Student: The target is a putative bacterial endonuclease: MFTVYVLHCPSYNKIYIGFTSDLESRLKSHNIFASKGWTIKFRPWVLIYTEEYTSKAEAMKREKNFKGAKGRAEIWNMIKLRKDN
The starting nanobody, numbered sequentially along its chain, is: QVQLVESGGGLVQAGGSLRLSCAASGRTSSLKTIGWFRQAQGKEREFVATILLISGDTYYTNSVKGRFTISRDDATNTVYLQMNSLKPEDTAIYYCAASRRFSLLLYQRARGYDYWGQGTQVTVSS

Co-folded model of the target and the binder:
């Protein structure tokens, strides 16, 4: 089982798109345990979206599509609508 | 398959409190959220609160914020809704709901939830 996920950093208004076979471990890495990488600069990260896949290949394909301009626009609209309620 | 069983409903006077419980069983490891909806007579089912299980983050509809608290007990797969300062407008059937996904667009929508309990009646008298 593979999860495509989206994180939002409210303090810096950044998003991060990834996929993983272990969402709990990956979230702890982003927010707590990792000592390098881009995401440590913008802690804390809030999980705002998940999609589940049985295929690694489909999860990777979805992640790539999500990182495109259309996918990122969908994510920002999601964040805007949450604030409006 | 996941089963959700609500308990804790009843009759209470305005200003009183109730605590609802939702016990989840079955394939619960696939769940991302457990939350509560309510349906007053003659109205559509509406979102009340939900908790994102992996992070503990909580979400509430505006009309219950500050009065209701959602929480979980991971050891028993039970989610609670503590309802304080109850008003007659809170009278409804309260449904536990669970989802295998989380989305800022769907967590307030009934269609965003895969599993539903049978409901428990909460009646708040004036």
């Amino acid at each position: 089982m593979f999860t495509v996920y989206v994180l939002h950093c409210p303090s810096y208004n950044k998003i991060y798109i990834g996929f993983t076979s272990d969402l709990e471990s990956r979230l702890k890495s982003h927010n707590i345990f990792a000592s390098k990488g881009w995401t440590i600069k913008f802690r804390p990260w809030v999980l705002i979206y998940t999609e589940e896949y049985t295929s690694k290949a489909e999860a990777m394909k979805r992640e790539k599509n999500f990182k495109g301009a259309k996918g990122r626009a969908e994510i920002w609209n999601m964040i805007k609508l949450r604030k409006d309620n | 398959q996941v089963q959700l069983v609500e308990s804790g409903g009843g009759l209470v006077q305005a200003g009183g409190s109730l605590r609802l419980s939702c016990a989840a069983s079955g394939r619960t490891s696939s769940l991302k959220t457990i939350g509560w909806f309510r349906q007053a007579q003659g109205k559509e089912r509406e979102f009340v609160a939900t908790i994102l299980l992996i992070s503990g983050d909580t979400y509430y509809t505006n009309s219950v914020k500050g009065r209701f608290t959602i929480s979980r007990d991971d050891a028993t797969n039970t989610v609670y809704l503590q309802m304080n300062s109850l008003k007659p407008e809170d009278t409804a059937i309260y449904y536990c709901a669970a989802s295998r996904r989380f989305s800022l667009l769907l967590y307030q929508r009934a269609r965003g939830y895969d599993y539903w309990g049978q409901g428990t009646q909460v009646t708040v008298s004036s």

Tutor: The structures and binding effects here may be plausible, but all are computed and none is measured.

Student: What does F102M do in the binder's CDR3?

Tutor: It ranks far worse. F102 rests against L47 and I48 on a target strand, and its backbone hydrogen-bonds with T50. With methionine, the model cannot place the binder reliably. A flexible chain probably supports this backbone pairing less well than a flat, rigid ring.

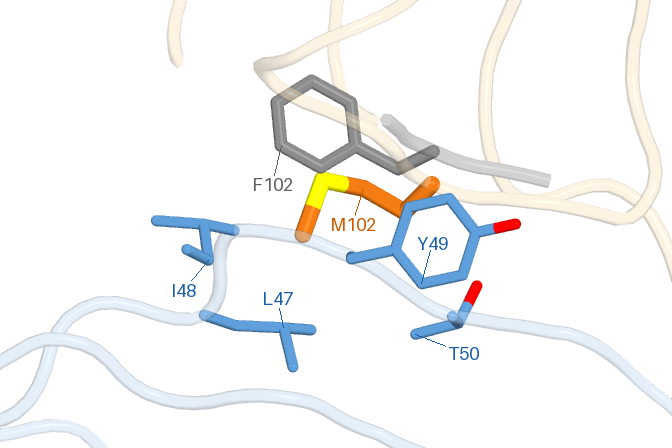
F102M beside target L47, I48, Y49 and T50, with the old side chain gray, the new one orange and the target's residues blue. Throughout, dashed lines are the polar contacts of just the one model drawn; a bond that most other predictions lack is treated as absent in the text.

Student: And I54K, in CDR2?

Tutor: That design is much less likely to bind, by the model. I54 lies against L23, E24 and L27 of a target helix. Lysine might seem a partner for E24, but no dependable complex emerges. The leucines presumably need a compact, nonpolar neighbor.

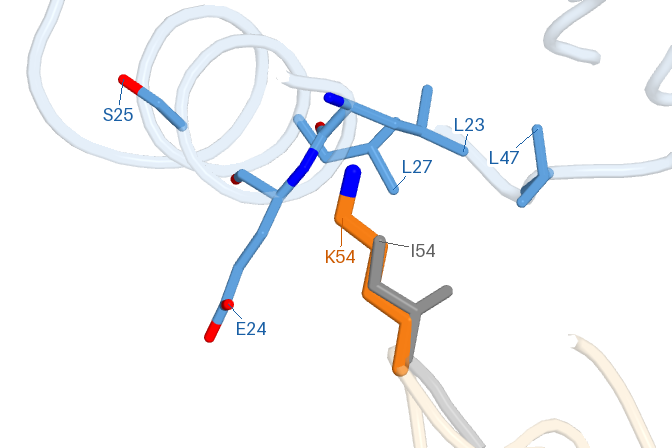
I54K, laid onto the earlier design's pose, near target L23, E24, L27 and L47.

Student: How does Y107W in CDR3 fare?

Tutor: It is expected to hurt badly, and the binder's placement becomes uncertain. Y107 only grazes target R82, so its contacts do not explain so large a loss.

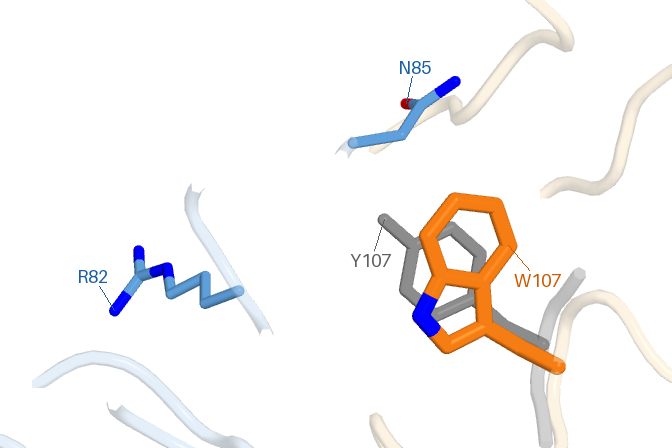
Y107W with target R82 and N85.

Student: What about K32R, in CDR1?

Tutor: It ranks about level with the incumbent, which is still the starting design. Arginine preserves lysine's salt bridge to target E52 and adds a hydrogen bond to T3. That extra bond brings no apparent gain, so K32 stays.

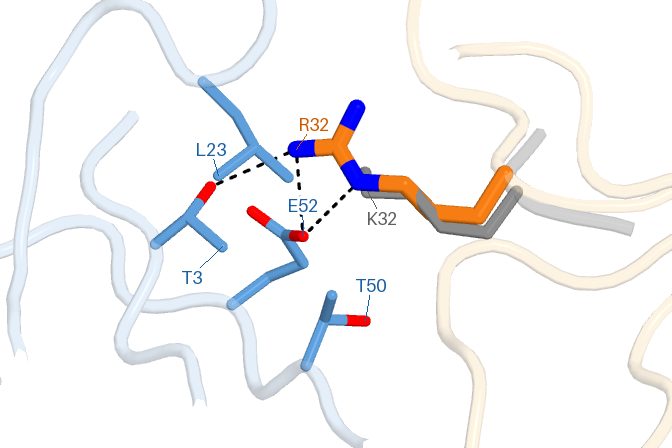
K32R near target T3, L23, T50 and E52.

Student: What happens with L105G in CDR3?

Tutor: The design ranks far worse. L105 nestles against M78 and L81 on another target helix, and with glycine the model finds no convincing arrangement. Removing the side chain takes away that hydrophobic cover and may also loosen the loop.

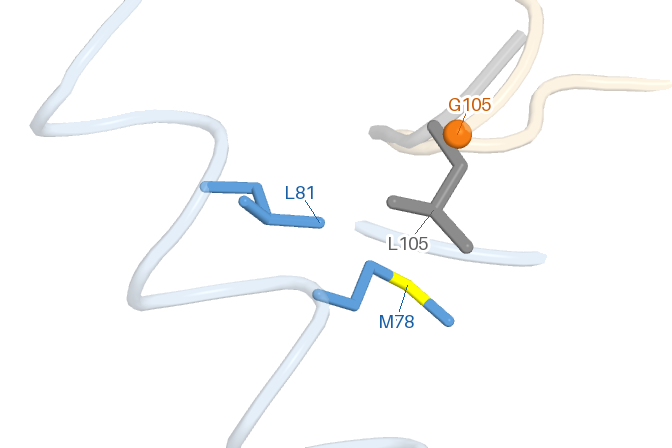
L105G, laid onto the earlier design's pose, beside target M78 and L81.

Student: And S103I, in the same loop?

Tutor: By the model, binding becomes much less likely. S103 sits against target Y49, between binder residues whose backbones pair with the target strand. The isoleucine design has no trustworthy pose, perhaps because branching so near the backbone crowds this spot.

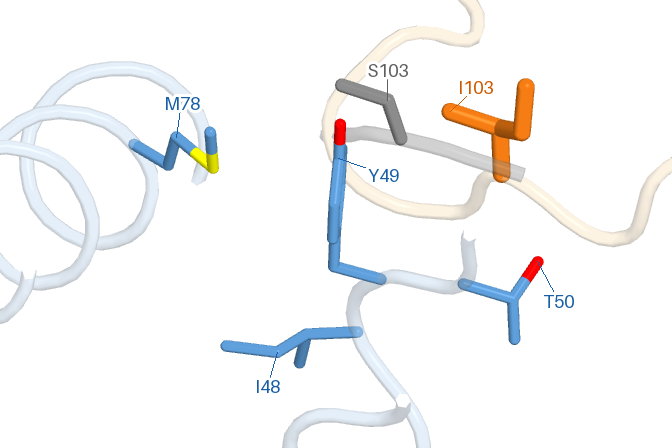
S103I with target I48, Y49, T50 and M78.

Student: Back in CDR2, what does I54L do?

Tutor: It is expected to hurt, though less than lysine. Leucine matches isoleucine in size and greasiness, yet the fit against target L23, E24 and L27 gives way to an uncertain pose. Taken together, the two substitutions suggest that this helix favors isoleucine's particular shape as well as its nonpolar character.

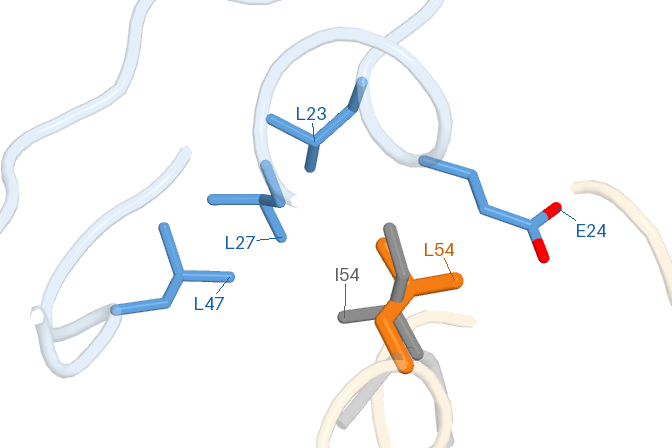
I54L near target L23, E24, L27 and L47.

Student: How about S103M?

Tutor: This ranks far below the incumbent. Serine's contact with target Y49 has no reliable counterpart, since the complex is no longer predicted with confidence. Methionine is unbranched, so branching cannot explain both losses here. The site may simply be ill suited to greasy aliphatic chains.

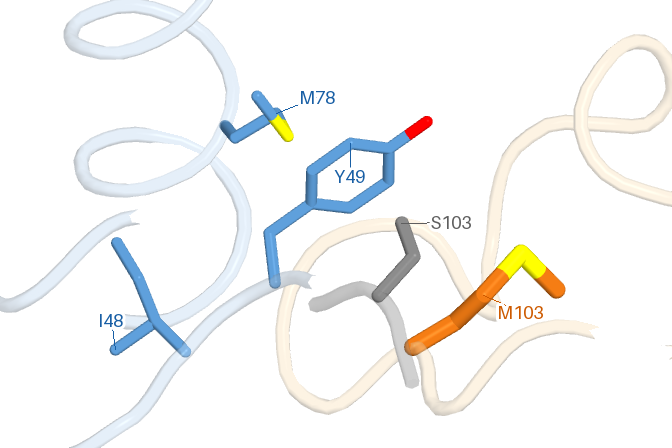
S103M beside target I48, Y49 and M78.

Student: What comes of Q108Y, further along CDR3?

Tutor: It ranks better and becomes the incumbent. Glutamine only brushes N85 in the target's C-terminal loop, whereas tyrosine lies against K83. An aromatic face is a good partner for lysine's long carbon chain. The binder's Y107 also gains a hydrogen bond to the K83 backbone, so either contact may contribute.

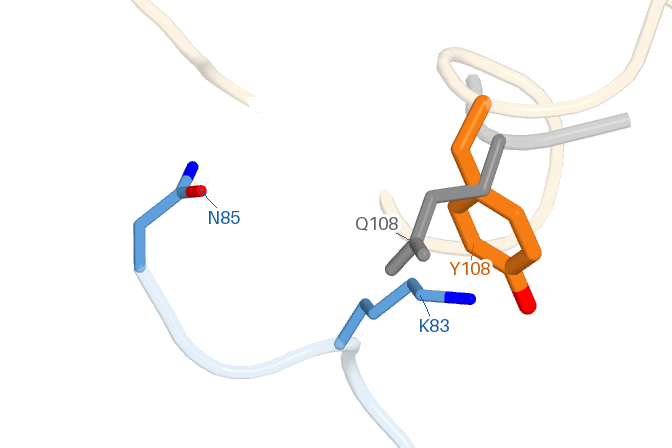
Q108Y with target K83 and N85.

Student: With Y108 in place, what does R101H do in CDR3?

Tutor: It is expected to hurt. Arginine and histidine alike make only glancing contact with target T50, and binder K32 now leans on T50 too. These contacts do not account for the decline. R101 stays.

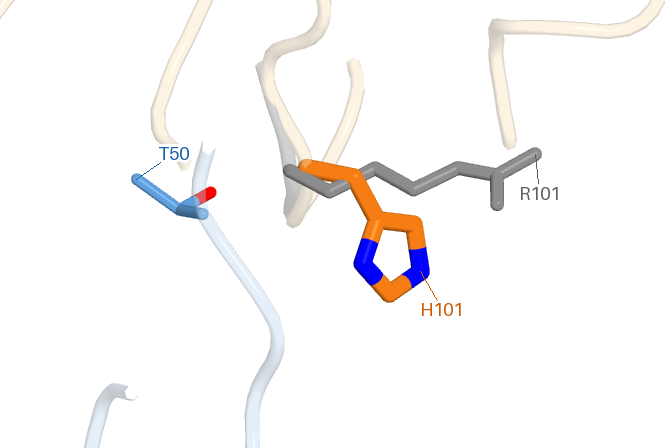
R101H beside target T50.

Student: And F102L?

Tutor: The model finds that design far less likely to bind, and gives it no secure placement. Leucine is hydrophobic, like methionine, but neither stands in for phenylalanine against target L47 and I48. Together they suggest that the ring itself matters, possibly by steadying the backbone against T50.

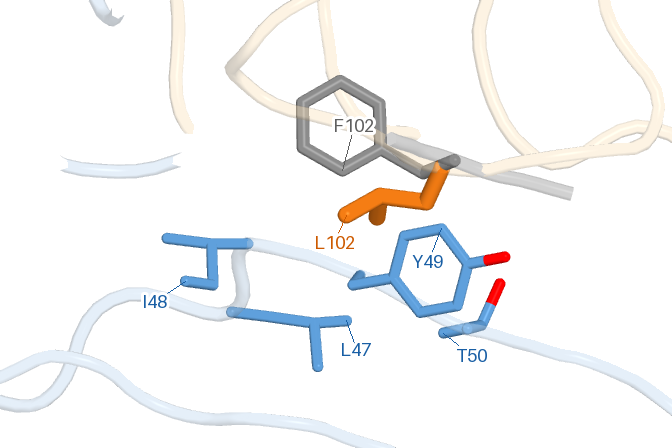
F102L with target L47, I48, Y49 and T50.

Student: What about D57Q, in CDR2?

Tutor: It is expected to help, and joins Y108 in the incumbent. Aspartate scarcely reaches target V46, while glutamine hydrogen-bonds to the backbone of L47. A longer, neutral amide can donate a hydrogen bond, and probably suits this nonpolar stretch better than a negative charge. The design advances even though binder Y107 loses its bond to K83, so that bond seems dispensable.

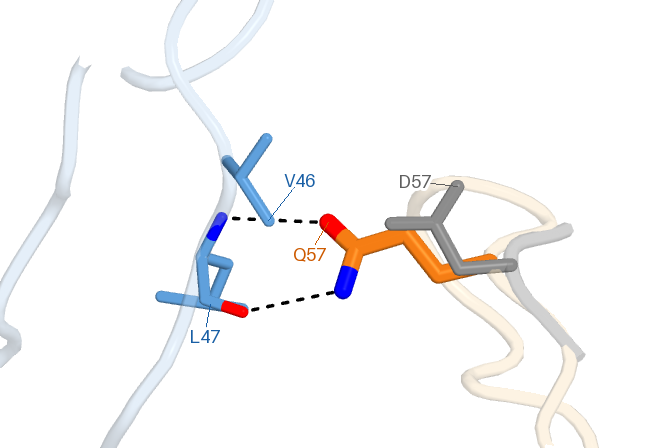
D57Q beside target V46 and L47.

Student: How does S103H fare?

Tutor: This design is more likely to bind, by the model, and takes over as the incumbent. Histidine keeps serine's contact with target Y49 and extends to M78, linking strand and helix, although binder L104 loses touch with I79. Since histidine succeeds where isoleucine and methionine do not, size alone is not the obstacle. Its flat, polar ring may fit where their aliphatic chains cannot.

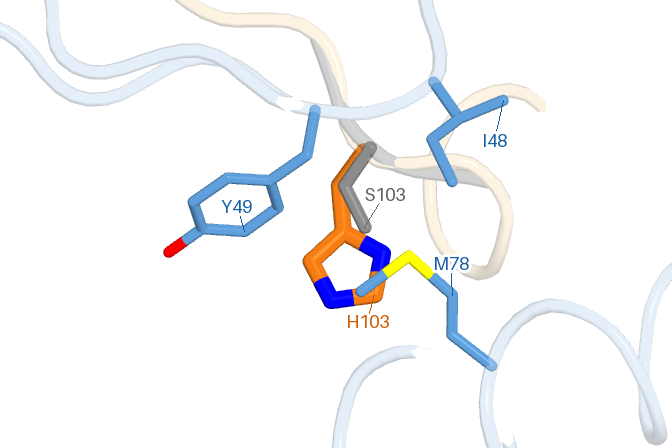
S103H with target I48, Y49 and M78.

Student: What does L104Y do next door?

Tutor: It ranks far worse. Like leucine, tyrosine pairs its backbone with target I48 and presses against I48, M78 and R82, and it reaches I79 as well. Meanwhile, binder Q57 no longer rests on L47. The larger ring may nudge the binder out of its best fit, though the contacts hardly explain the size of the drop.

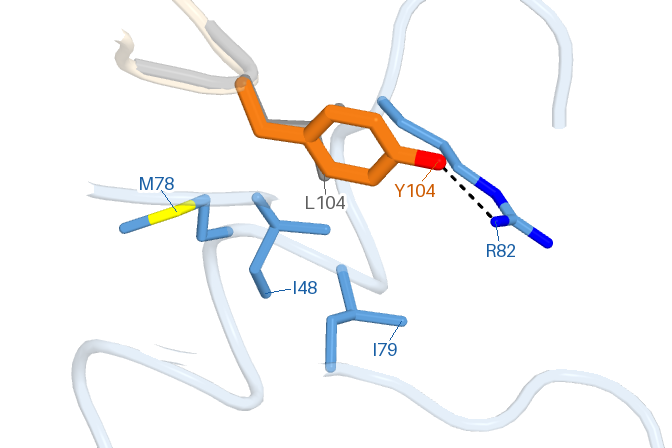
L104Y among target I48, M78, I79 and R82.

Student: And K32A, in CDR1?

Tutor: It is expected to make little difference, and the incumbent keeps K32. Alanine gives up the salt bridge to target E52 and merely skims T50. With arginine also neutral, this charge pair appears to contribute little, perhaps because water competes for both partners.

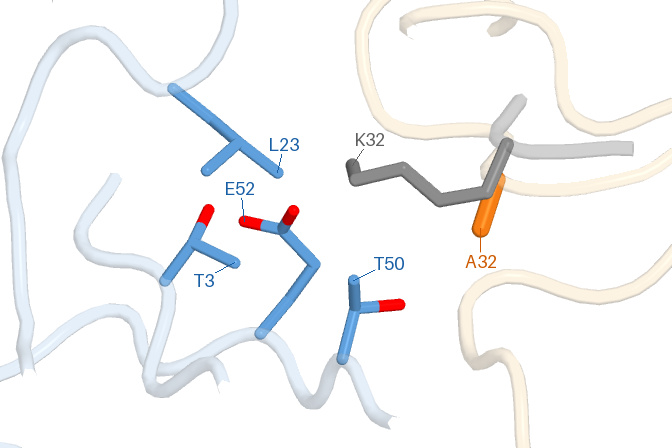
K32A near target T3, L23, T50 and E52.

Student: What happens with R101T?

Tutor: It ranks about the same, so the incumbent stands. Arginine makes slight contact with target T50, and threonine is just as marginal against T50 and E52. Arginine's length and charge therefore seem unnecessary, which leaves the loss with histidine unexplained.

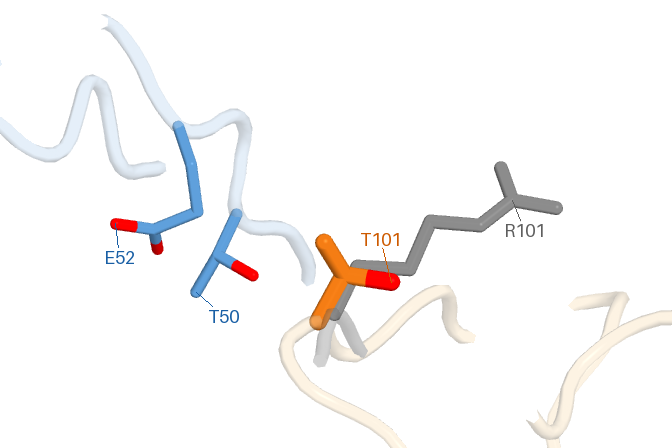
R101T beside target T50 and E52.

Student: Which design comes out best overall?

Tutor: The one carrying Q108Y, D57Q and S103H. It ranks far better than the start, and its interface is predicted with confidence. Its sequence is: QVQLVESGGGLVQAGGSLRLSCAASGRTSSLKTIGWFRQAQGKEREFVATILLISGQTYYTNSVKGRFTISRDDATNTVYLQMNSLKPEDTAIYYCAASRRFHLLLYYRARGYDYWGQGTQVTVSS

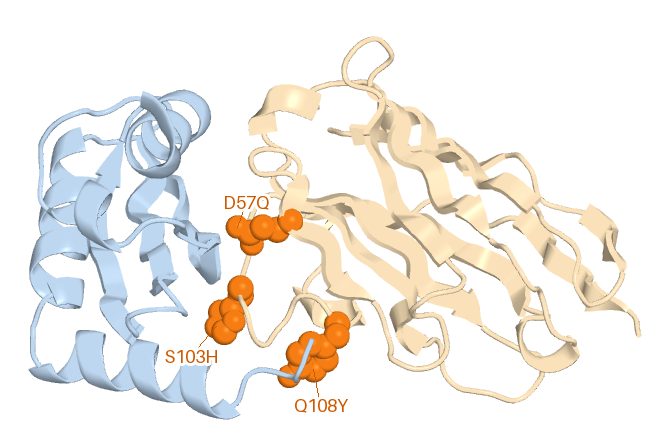
The whole final complex, with the target pale blue, the binder pale orange and the side chains that differ from the start as orange spheres.

Student: So what does this target want from a binder?

Tutor: The predictions favor a CDR3 that pairs its backbone with target I48 and T50 and covers the nonpolar surface alongside. That means the ring of F102 over target L47 and I48, L104 against I48, M78 and R82, and L105 against M78 and L81. Between them, H103 offers a polar ring to target Y49 and M78. In CDR2, the favored choices are the branched I54 against the helix bearing L23 and E24, and the neutral amide of Q57 at the L47 backbone. Toward the target's tail, K83 is well served by the aromatic Y108.

The predictions argue against methionine or leucine at binder position 102, isoleucine or methionine at 103, tyrosine at 104 and glycine at 105. They also disfavor lysine or even leucine at 54, tryptophan at 107 and histidine at 101. Position 32 is forgiving, and 101 accepts threonine. Extra contacts are no guarantee of progress: on this target, the shape of each side chain appears to count for more than the salt bridge to E52.